# Side-chain replacements in a nanobody against acylphosphatase

An exposed β-strand offers backbone hydrogen bonds only to a partner that lines up with it closely. When a helix runs alongside, that partner must also accommodate a mixture of charged, polar and hydrophobic side chains. This was the problem posed by a site on an acylphosphatase from Bacillaceae.

Target sequence: MRKHLTISGRVQGVGFRNSAQMRAKEMNLYGWVQNNDDGTVELEVEGKEERLNTFIQQLDEGLNKFINVEHMEIETMEDYGYDSFQTR

Starting nanobody (VHH): QVQLQESGGGLVQAGGSLRLSCTTSGFTSSIFTVSWFRQAPGEEREFVGAIIPIRGILDYADSVKGRFTISRDNAKNTFYLQMNSLKTEDTAVYYCAADVSGSYYGTAEEKYDYWGQGTQVTVSS

Computed backbone of the complex, before any changes:
């Protein structure tokens, strides 16, 4: 299963991408994370649904004290076949 | 106990729009998930989308993303499924469901403890 996320809030300039990449690697999840020009963070993550849901809940709670997630828009879709998790 | 009831189903032409309602009662916490599922004749029930209001999370199946929108009324007791650009493949019984654990965002229907009775949506060509 793959989920595509658009994340709003205090999410740029606060270590979000680095924290997300570290957590995804710890959880053996694959995909990518990037900043968008509109201030949102865009992320794709692929793995077993239960592990994806745990990861998304951790993102929502903030991976560090400087991150504040206000909204997530998610699209649930089929595997792409990622083999790494990259900051873009 | 949490109770849910769907309404607003009917017959609509392809390309049209329809809004379904899920009227809810009995939530004892602000942390819950409301989800929409659908079942076409002879098919398994499939995930359509979910909302976790307190967390500001919306999740949609890729087949409906950009066409369907989930929202909540101002009184906080009704959830809407706005369905635009309807296709004949959208013909199904639509169900709303709730999970009250606050930790579930997934498509697994067995995780939802409370279900409505369903409302029929028929999209004609």
């Amino acid at each position: 299963m793959r989920k595509h996320l658009t994340i709003s809030g205090r999410v740029q300039g606060v270590g979000f991408r680095n924290s997300a990449q570290m957590r995804a690697k710890e959880m053996n999840l694959y995909g990518w994370v990037q900043n968008n020009d509109d201030g949102t963070v865009e992320l794709e993550v692929e793995g077993k649904e239960e592990r994806l849901n745990t990861f998304i809940q951790q993102l929502d709670e903030g991976l560090n004290k400087f991150i504040n997630v206000e909204h997530m828009e998610i699209e649930t879709m089929e595997d792409y076949g990622y083999d790494s998790f990259q900051t873009r | 106990q949490v109770q849910l009831q769907e309404s607003g189903g009917g017959l609509v032409q392809a390309g049209g729009s329809l809004r379904l309602s899920c009227t809810t009662s009995g939530f004892t916490s602000s942390i819950f998930t409301v989800s929409w599922f659908r079942q076409a004749p002879g098919e398994e029930r499939e995930f359509v989308g979910a909302i976790i209001p307190i967390r500001g999370i919306l999740d949609y199946a890729d087949s409906v993303k950009g066409r369907f929108t989930i929202s909540r009324d101002n009184a906080k007791n009704t959830f809407y499924l706005q369905m635009n650009s309807l296709k004949t493949e959208d013909t199904a019984v639509y169900y709303c469901a709730a999970d009250v654990s606050g930790s579930y965002y997934g498509t697994a229907e067995e995780k939802y403890d409370y279900w409505g009775q369903g409302t029929q949506v028929t999209v004609s060509s």

All structures and outcomes were computational predictions, and none was confirmed by experiment. Numbering is sequential along each chain and follows no antibody scheme.

In the starting model, the binder's CDR2 and adjoining framework lay along the target strand, with G56, L58, Y60 and D62 pairing backbone to backbone with target M72, I74 and T76. Binder R55, D59 and K65 formed salt bridges with target D60, K3 and E73, respectively. In CDR3, Y105 rested against target I56, and T107 met target M1 and E49. Each mutant was made from the best design so far and compared with it.

## R55Y+S103D

The double replacement R55Y+S103D was predicted to be strongly deleterious. R55 in CDR2 had formed a salt bridge with target D60, while S103 in CDR3 had only grazed target Q57. The mutant could not be placed reliably on the target. Removing a positive charge and adding a negative one plausibly suited this acidic surface poorly, although the two effects could not be separated.

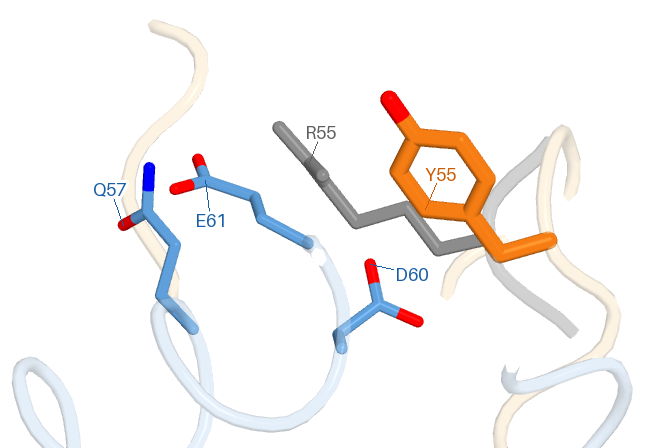
R55Y overlaid on the earlier pose, with the old side chain gray, the new one orange, and target Q57, D60 and E61 blue. The close-ups each come from a single predicted structure, whose polar contacts are dashed; the text counts only contacts that most of the models share.

## G56S+A108S

G56S+A108S scored far above the starting design, and both replacements were carried forward. In CDR2, serine kept the backbone hydrogen bonds that glycine had made to target H71 and M72 and added a side-chain bond to H71, although binder L58 lost its packing there. Position 108 in CDR3 only brushed target E49 before and after. The new hydrogen bond offered a likely explanation, but neither replacement was tested alone.

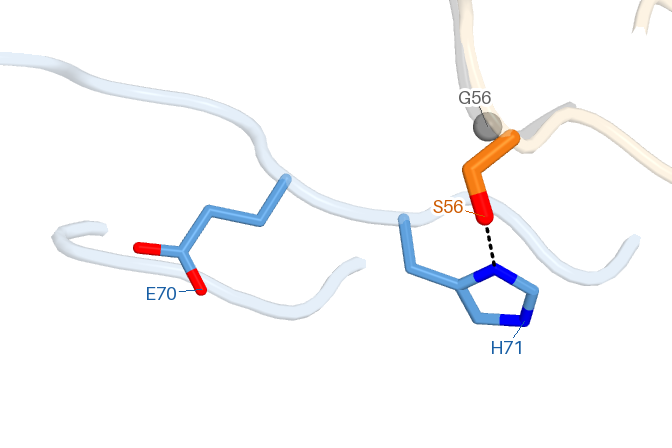
G56S beside target E70 and H71.

## S56Y+D59I

Combining S56Y and D59I in CDR2 was predicted to weaken binding. Tyrosine lay against target H71 but lacked the serine's side-chain hydrogen bond. Isoleucine preserved the contact of position 59 with target I74, while giving up the salt bridge to target K3 and the hydrogen bonding to target T76. Contacts gained elsewhere apparently did not repay these polar losses.

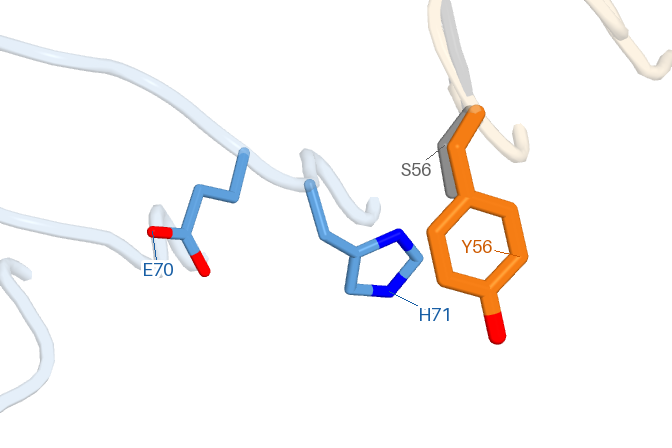
S56Y with target E70 and H71.

## I57A

The I57A mutant scored far below the best design so far. I57 in CDR2 had nestled against target D60 and M72, and with alanine no dependable binding arrangement emerged. A lone methyl group was probably too small to fill this space between helix and strand.

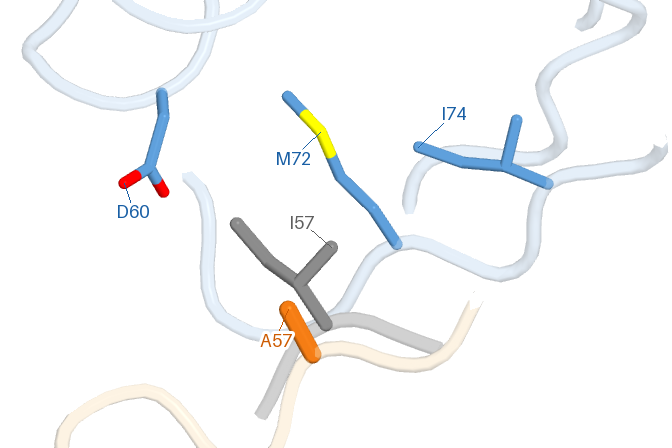
I57A superimposed on the earlier pose, near target D60, M72 and I74.

## D59N

D59N was predicted to weaken binding greatly. The CDR2 aspartate had paired with target K3, touched I74 and hydrogen-bonded to T76, whereas the mutant's placement was uncertain. Asparagine has nearly the same shape but no charge, which suggested that the salt bridge mattered. Charge could not be the whole explanation, however, because the earlier mutant containing D59I had stayed in place without it.

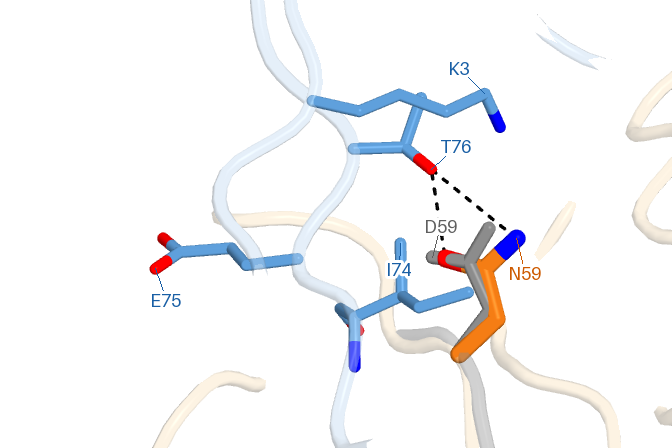
D59N among target K3, I74, E75 and T76.

## I57V

The conservative replacement I57V was predicted to be strongly deleterious. Valine still reached target M72 but lost the isoleucine's packing against target D60. Together with the alanine result, this implied that the position needed the full reach of isoleucine, since removing even one carbon was costly.

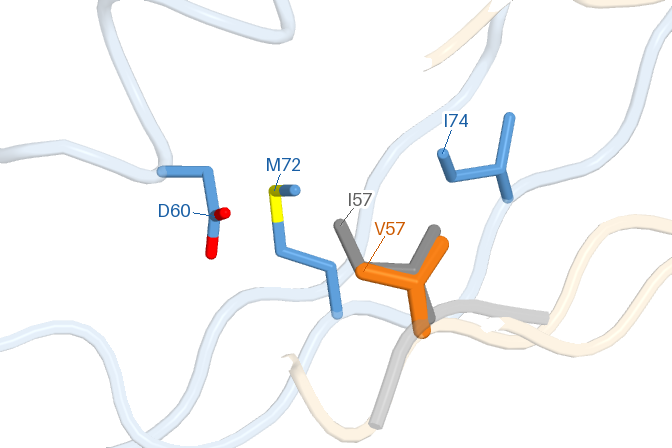
I57V near target D60, M72 and I74.

## Y105N

Y105N in CDR3 was predicted to strengthen binding and became part of the best design so far. Tyrosine had bonded to target N53 through its backbone, whereas asparagine used its side chain and also packed against that residue. Amides can both donate and accept hydrogen bonds, so two asparagines make natural partners.

Elsewhere, binder R55 gained a bond to the backbone of target V69, and binder S56 and Y104 settled against target H71 and D60, respectively. Binder T107 lost its backbone bond to target E49. The benefit may therefore have been spread across the interface.

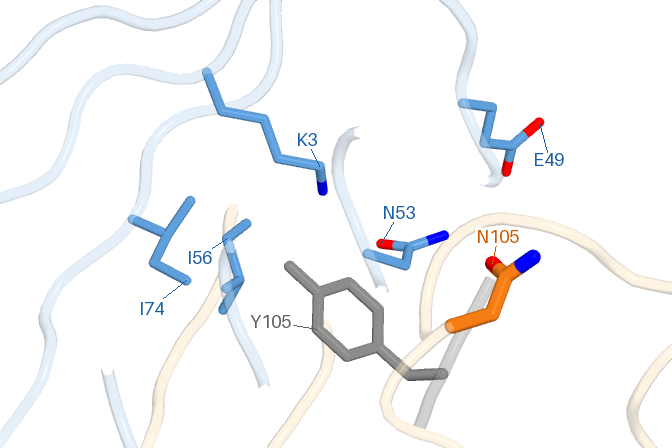
Y105N with target K3, E49, N53, I56 and I74.

## S56T+L58P

With S56T+L58P, the design scored far below its parent. Both CDR2 residues had paired with the target strand, S56 with target M72 and L58 with target M72 and I74, and the mutant yielded no trustworthy complex. Proline lacks a backbone NH and fits poorly in a paired strand, making it a likely cause. The added branch of threonine may also have contributed.

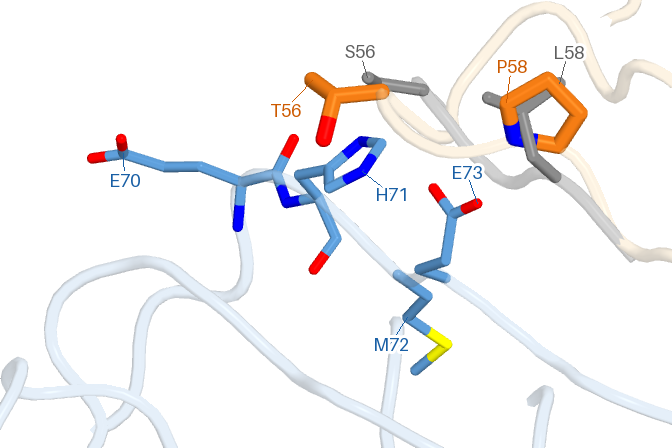
S56T+L58P laid over the earlier pose, alongside target E70, H71, M72 and E73.

## S108H

S108H in CDR3 was predicted to be highly deleterious. Serine had scarcely reached target E49, whereas histidine packed against it and formed a hydrogen bond. Binder Y104 meanwhile exchanged its packing on target D60 for contacts with target N53 and I56, and the contacts recently gained by binder R55 and S56 disappeared. The larger ring seemed to gain a local interaction at the expense of the wider fit.

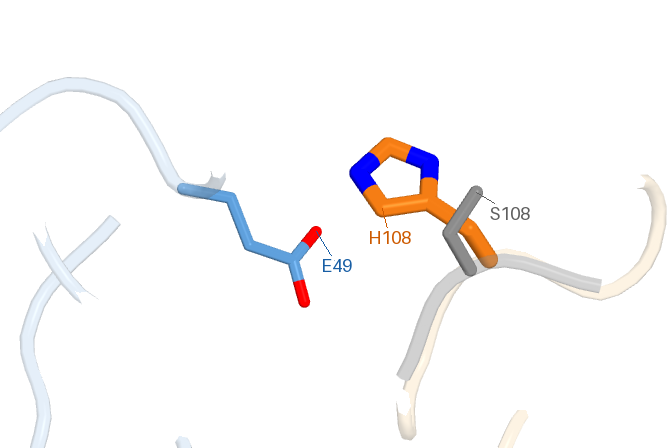
S108H beside target E49.

## K111E

The charge reversal K111E scored far below the best design so far. Neither lysine nor glutamate at this CDR3 position made a lasting contact with the target, so direct contacts did not explain the result. Repulsion from nearby target E50 or a change in loop shape remained possible.

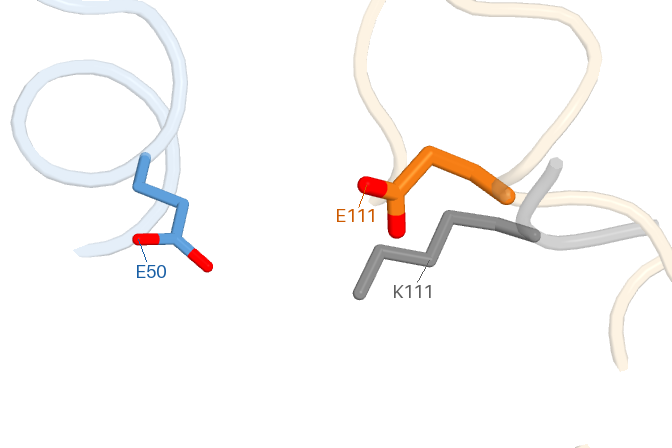
K111E and target E50.

## N105A+T107V

A large loss of binding strength was predicted for N105A+T107V in CDR3. Alanine gave up the hydrogen bond and close packing with target N53. Valine, similar in shape to threonine, lay against target M1 and T76 but could bond to target E49 only through its backbone. Loss of polar side-chain interactions was a reasonable explanation, although each replacement's share was unknown.

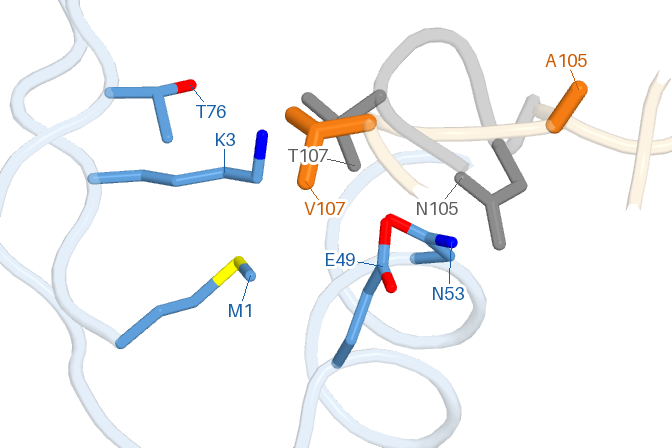
N105A+T107V among target M1, K3, E49, N53 and T76.

## K111R

K111R, which preserved the positive charge, was predicted to weaken binding sharply. Arginine formed a salt bridge with target E50 where lysine had made no persistent contact, while binder R55 lost its bond to the backbone of target V69. These changes did not readily account for so large an effect. With glutamate also disfavored, charge alone could not explain the preference for lysine.

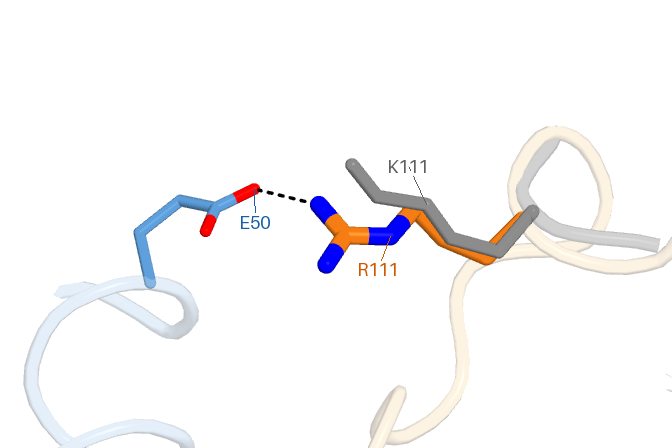
K111R and target E50.

## G106M

G106M in CDR3 was predicted to be beneficial and was retained. Glycine had made no regular contact with the target, and methionine only skimmed target I74, while binder N105 lost its hydrogen bond to target N53. The contacts thus gave little explanation. The nonpolar side chain may have partly covered I74, or replacing glycine may have restrained the loop.

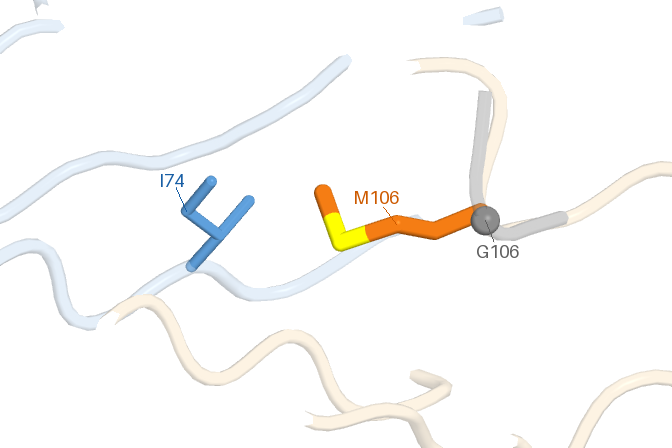
G106M near target I74.

## S56R

S56R was predicted to be neutral, and serine stayed in the design. Arginine maintained the backbone bonds to target H71 and M72 and the packing against H71, but not the side-chain hydrogen bond. Binder R55 gained a bond to the backbone of target D60, while binder L58 lost its packing against target E73. The serine hydroxyl therefore appeared dispensable when other contacts could compensate.

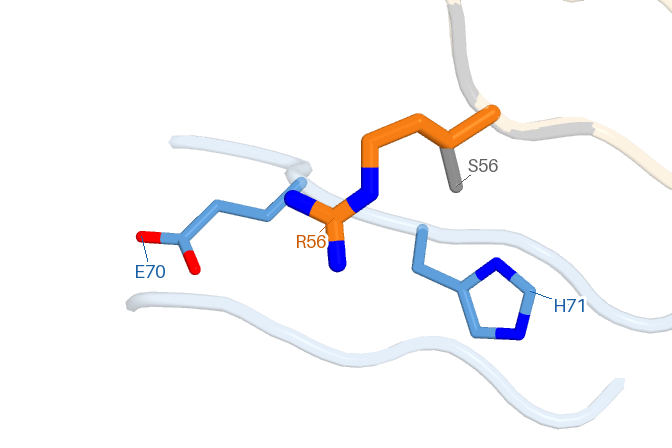
S56R next to target E70 and H71.

## Y104W

The Y104W mutant scored below the best design so far. In CDR3, tyrosine had rested on target Q57 and D60 and hydrogen-bonded to D60. Tryptophan extended the packing to target I56 but lost that bond, and binder L58 and N105 lost their packing against target E73 and N53, respectively. A well-placed hydroxyl seemed to be worth more here than a larger ring.

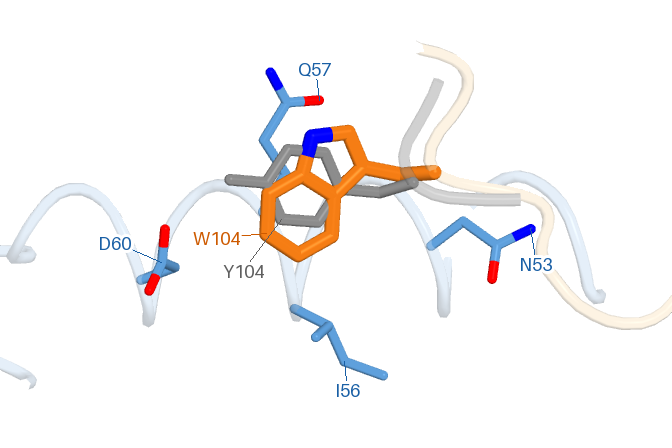
Y104W with target N53, I56, Q57 and D60.

## N105K+T107R

Introducing N105K+T107R into CDR3 was predicted to be severely deleterious. N105 had lain against target N53, and T107 had bonded to target E49 and touched T76. No reliable pose was found for the mutant. Although the target carried acidic groups nearby, the long cationic side chains may have been crowded or repelled by target K3.

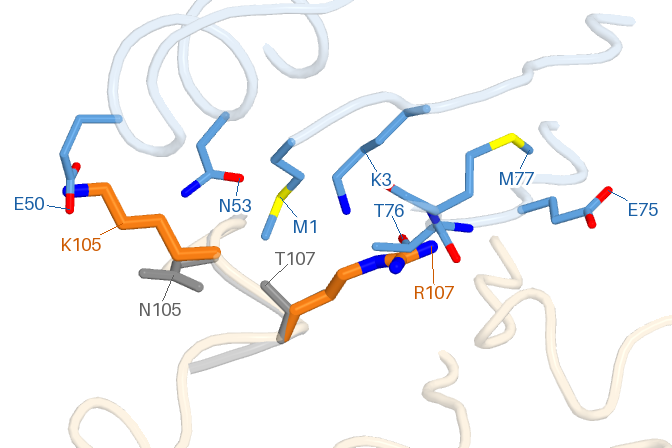
N105K+T107R overlaid on the earlier pose, with target M1, K3, E50, N53, E75, T76 and M77.

## R55S+N105S

R55S+N105S scored far below the best design so far. Serine at position 55 hydrogen-bonded to target D60, but lacked the arginine's salt bridge, its packing and its reach to the backbone of target V69. Serine at position 105 made only glancing contact with target N53. Both side chains were probably too short to reproduce the earlier interactions, though either could have dominated the loss.

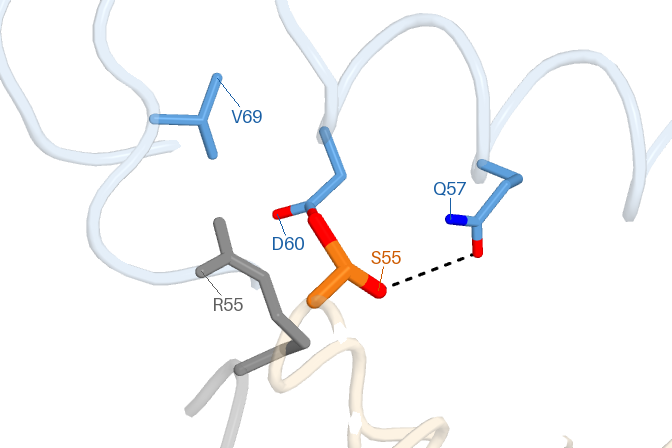
R55S near target Q57, D60 and V69.

## I57R

I57R was predicted to weaken binding greatly. Isoleucine had fitted against target D60 and M72, whereas the arginine mutant had no well-defined position on the target. Any attraction to D60 was presumably outweighed by the difficulty of fitting a long, charged group into a largely nonpolar space. Alongside alanine and valine, this result pointed to a need for both suitable size and hydrophobic character.

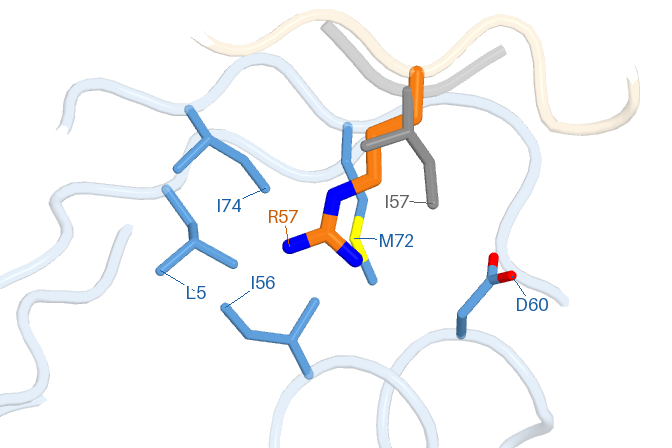
I57R superimposed on the earlier pose, among target L5, I56, D60, M72 and I74.

## The final design and the target's preferences

The best design overall carried G56S+Y105N+G106M+A108S. It scored far above the start, and its interface was predicted with confidence.

Final sequence: QVQLQESGGGLVQAGGSLRLSCTTSGFTSSIFTVSWFRQAPGEEREFVGAIIPIRSILDYADSVKGRFTISRDNAKNTFYLQMNSLKTEDTAVYYCAADVSGSYNMTSEEKYDYWGQGTQVTVSS

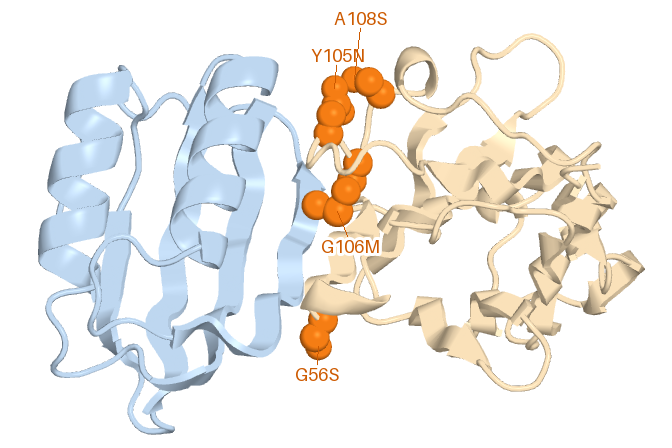
The final complex, with the target pale blue, the binder pale orange and the side chains that differ from the start shown as orange spheres.

The predictions favored a binder whose positions 56, 58, 60 and 62 paired with the backbone of target M72, I74 and T76. Around that pairing, they favored arginine at 55 for target D60, a full-sized isoleucine at 57 against target D60 and M72, and aspartate at 59 for target K3 and T76. Position 56 accepted serine or arginine beside target H71. Binder K65 kept its salt bridge to target E73, although it was never varied.

In CDR3, the preferred residues were tyrosine at 104 for target D60, asparagine at 105 for target N53, and methionine at 106 near target I74. Small hydroxyl-bearing side chains at 107 and 108 both hydrogen-bonded to target E49 in the final model.

The predictions disfavored shortening or charging binder position 57, neutralizing D59, placing larger rings at 104 or 108, and exchanging K111 for glutamate or arginine. On the less direct evidence of double mutants, they also argued against losing R55, putting proline in the paired strand, and adding long cationic side chains at 105 and 107.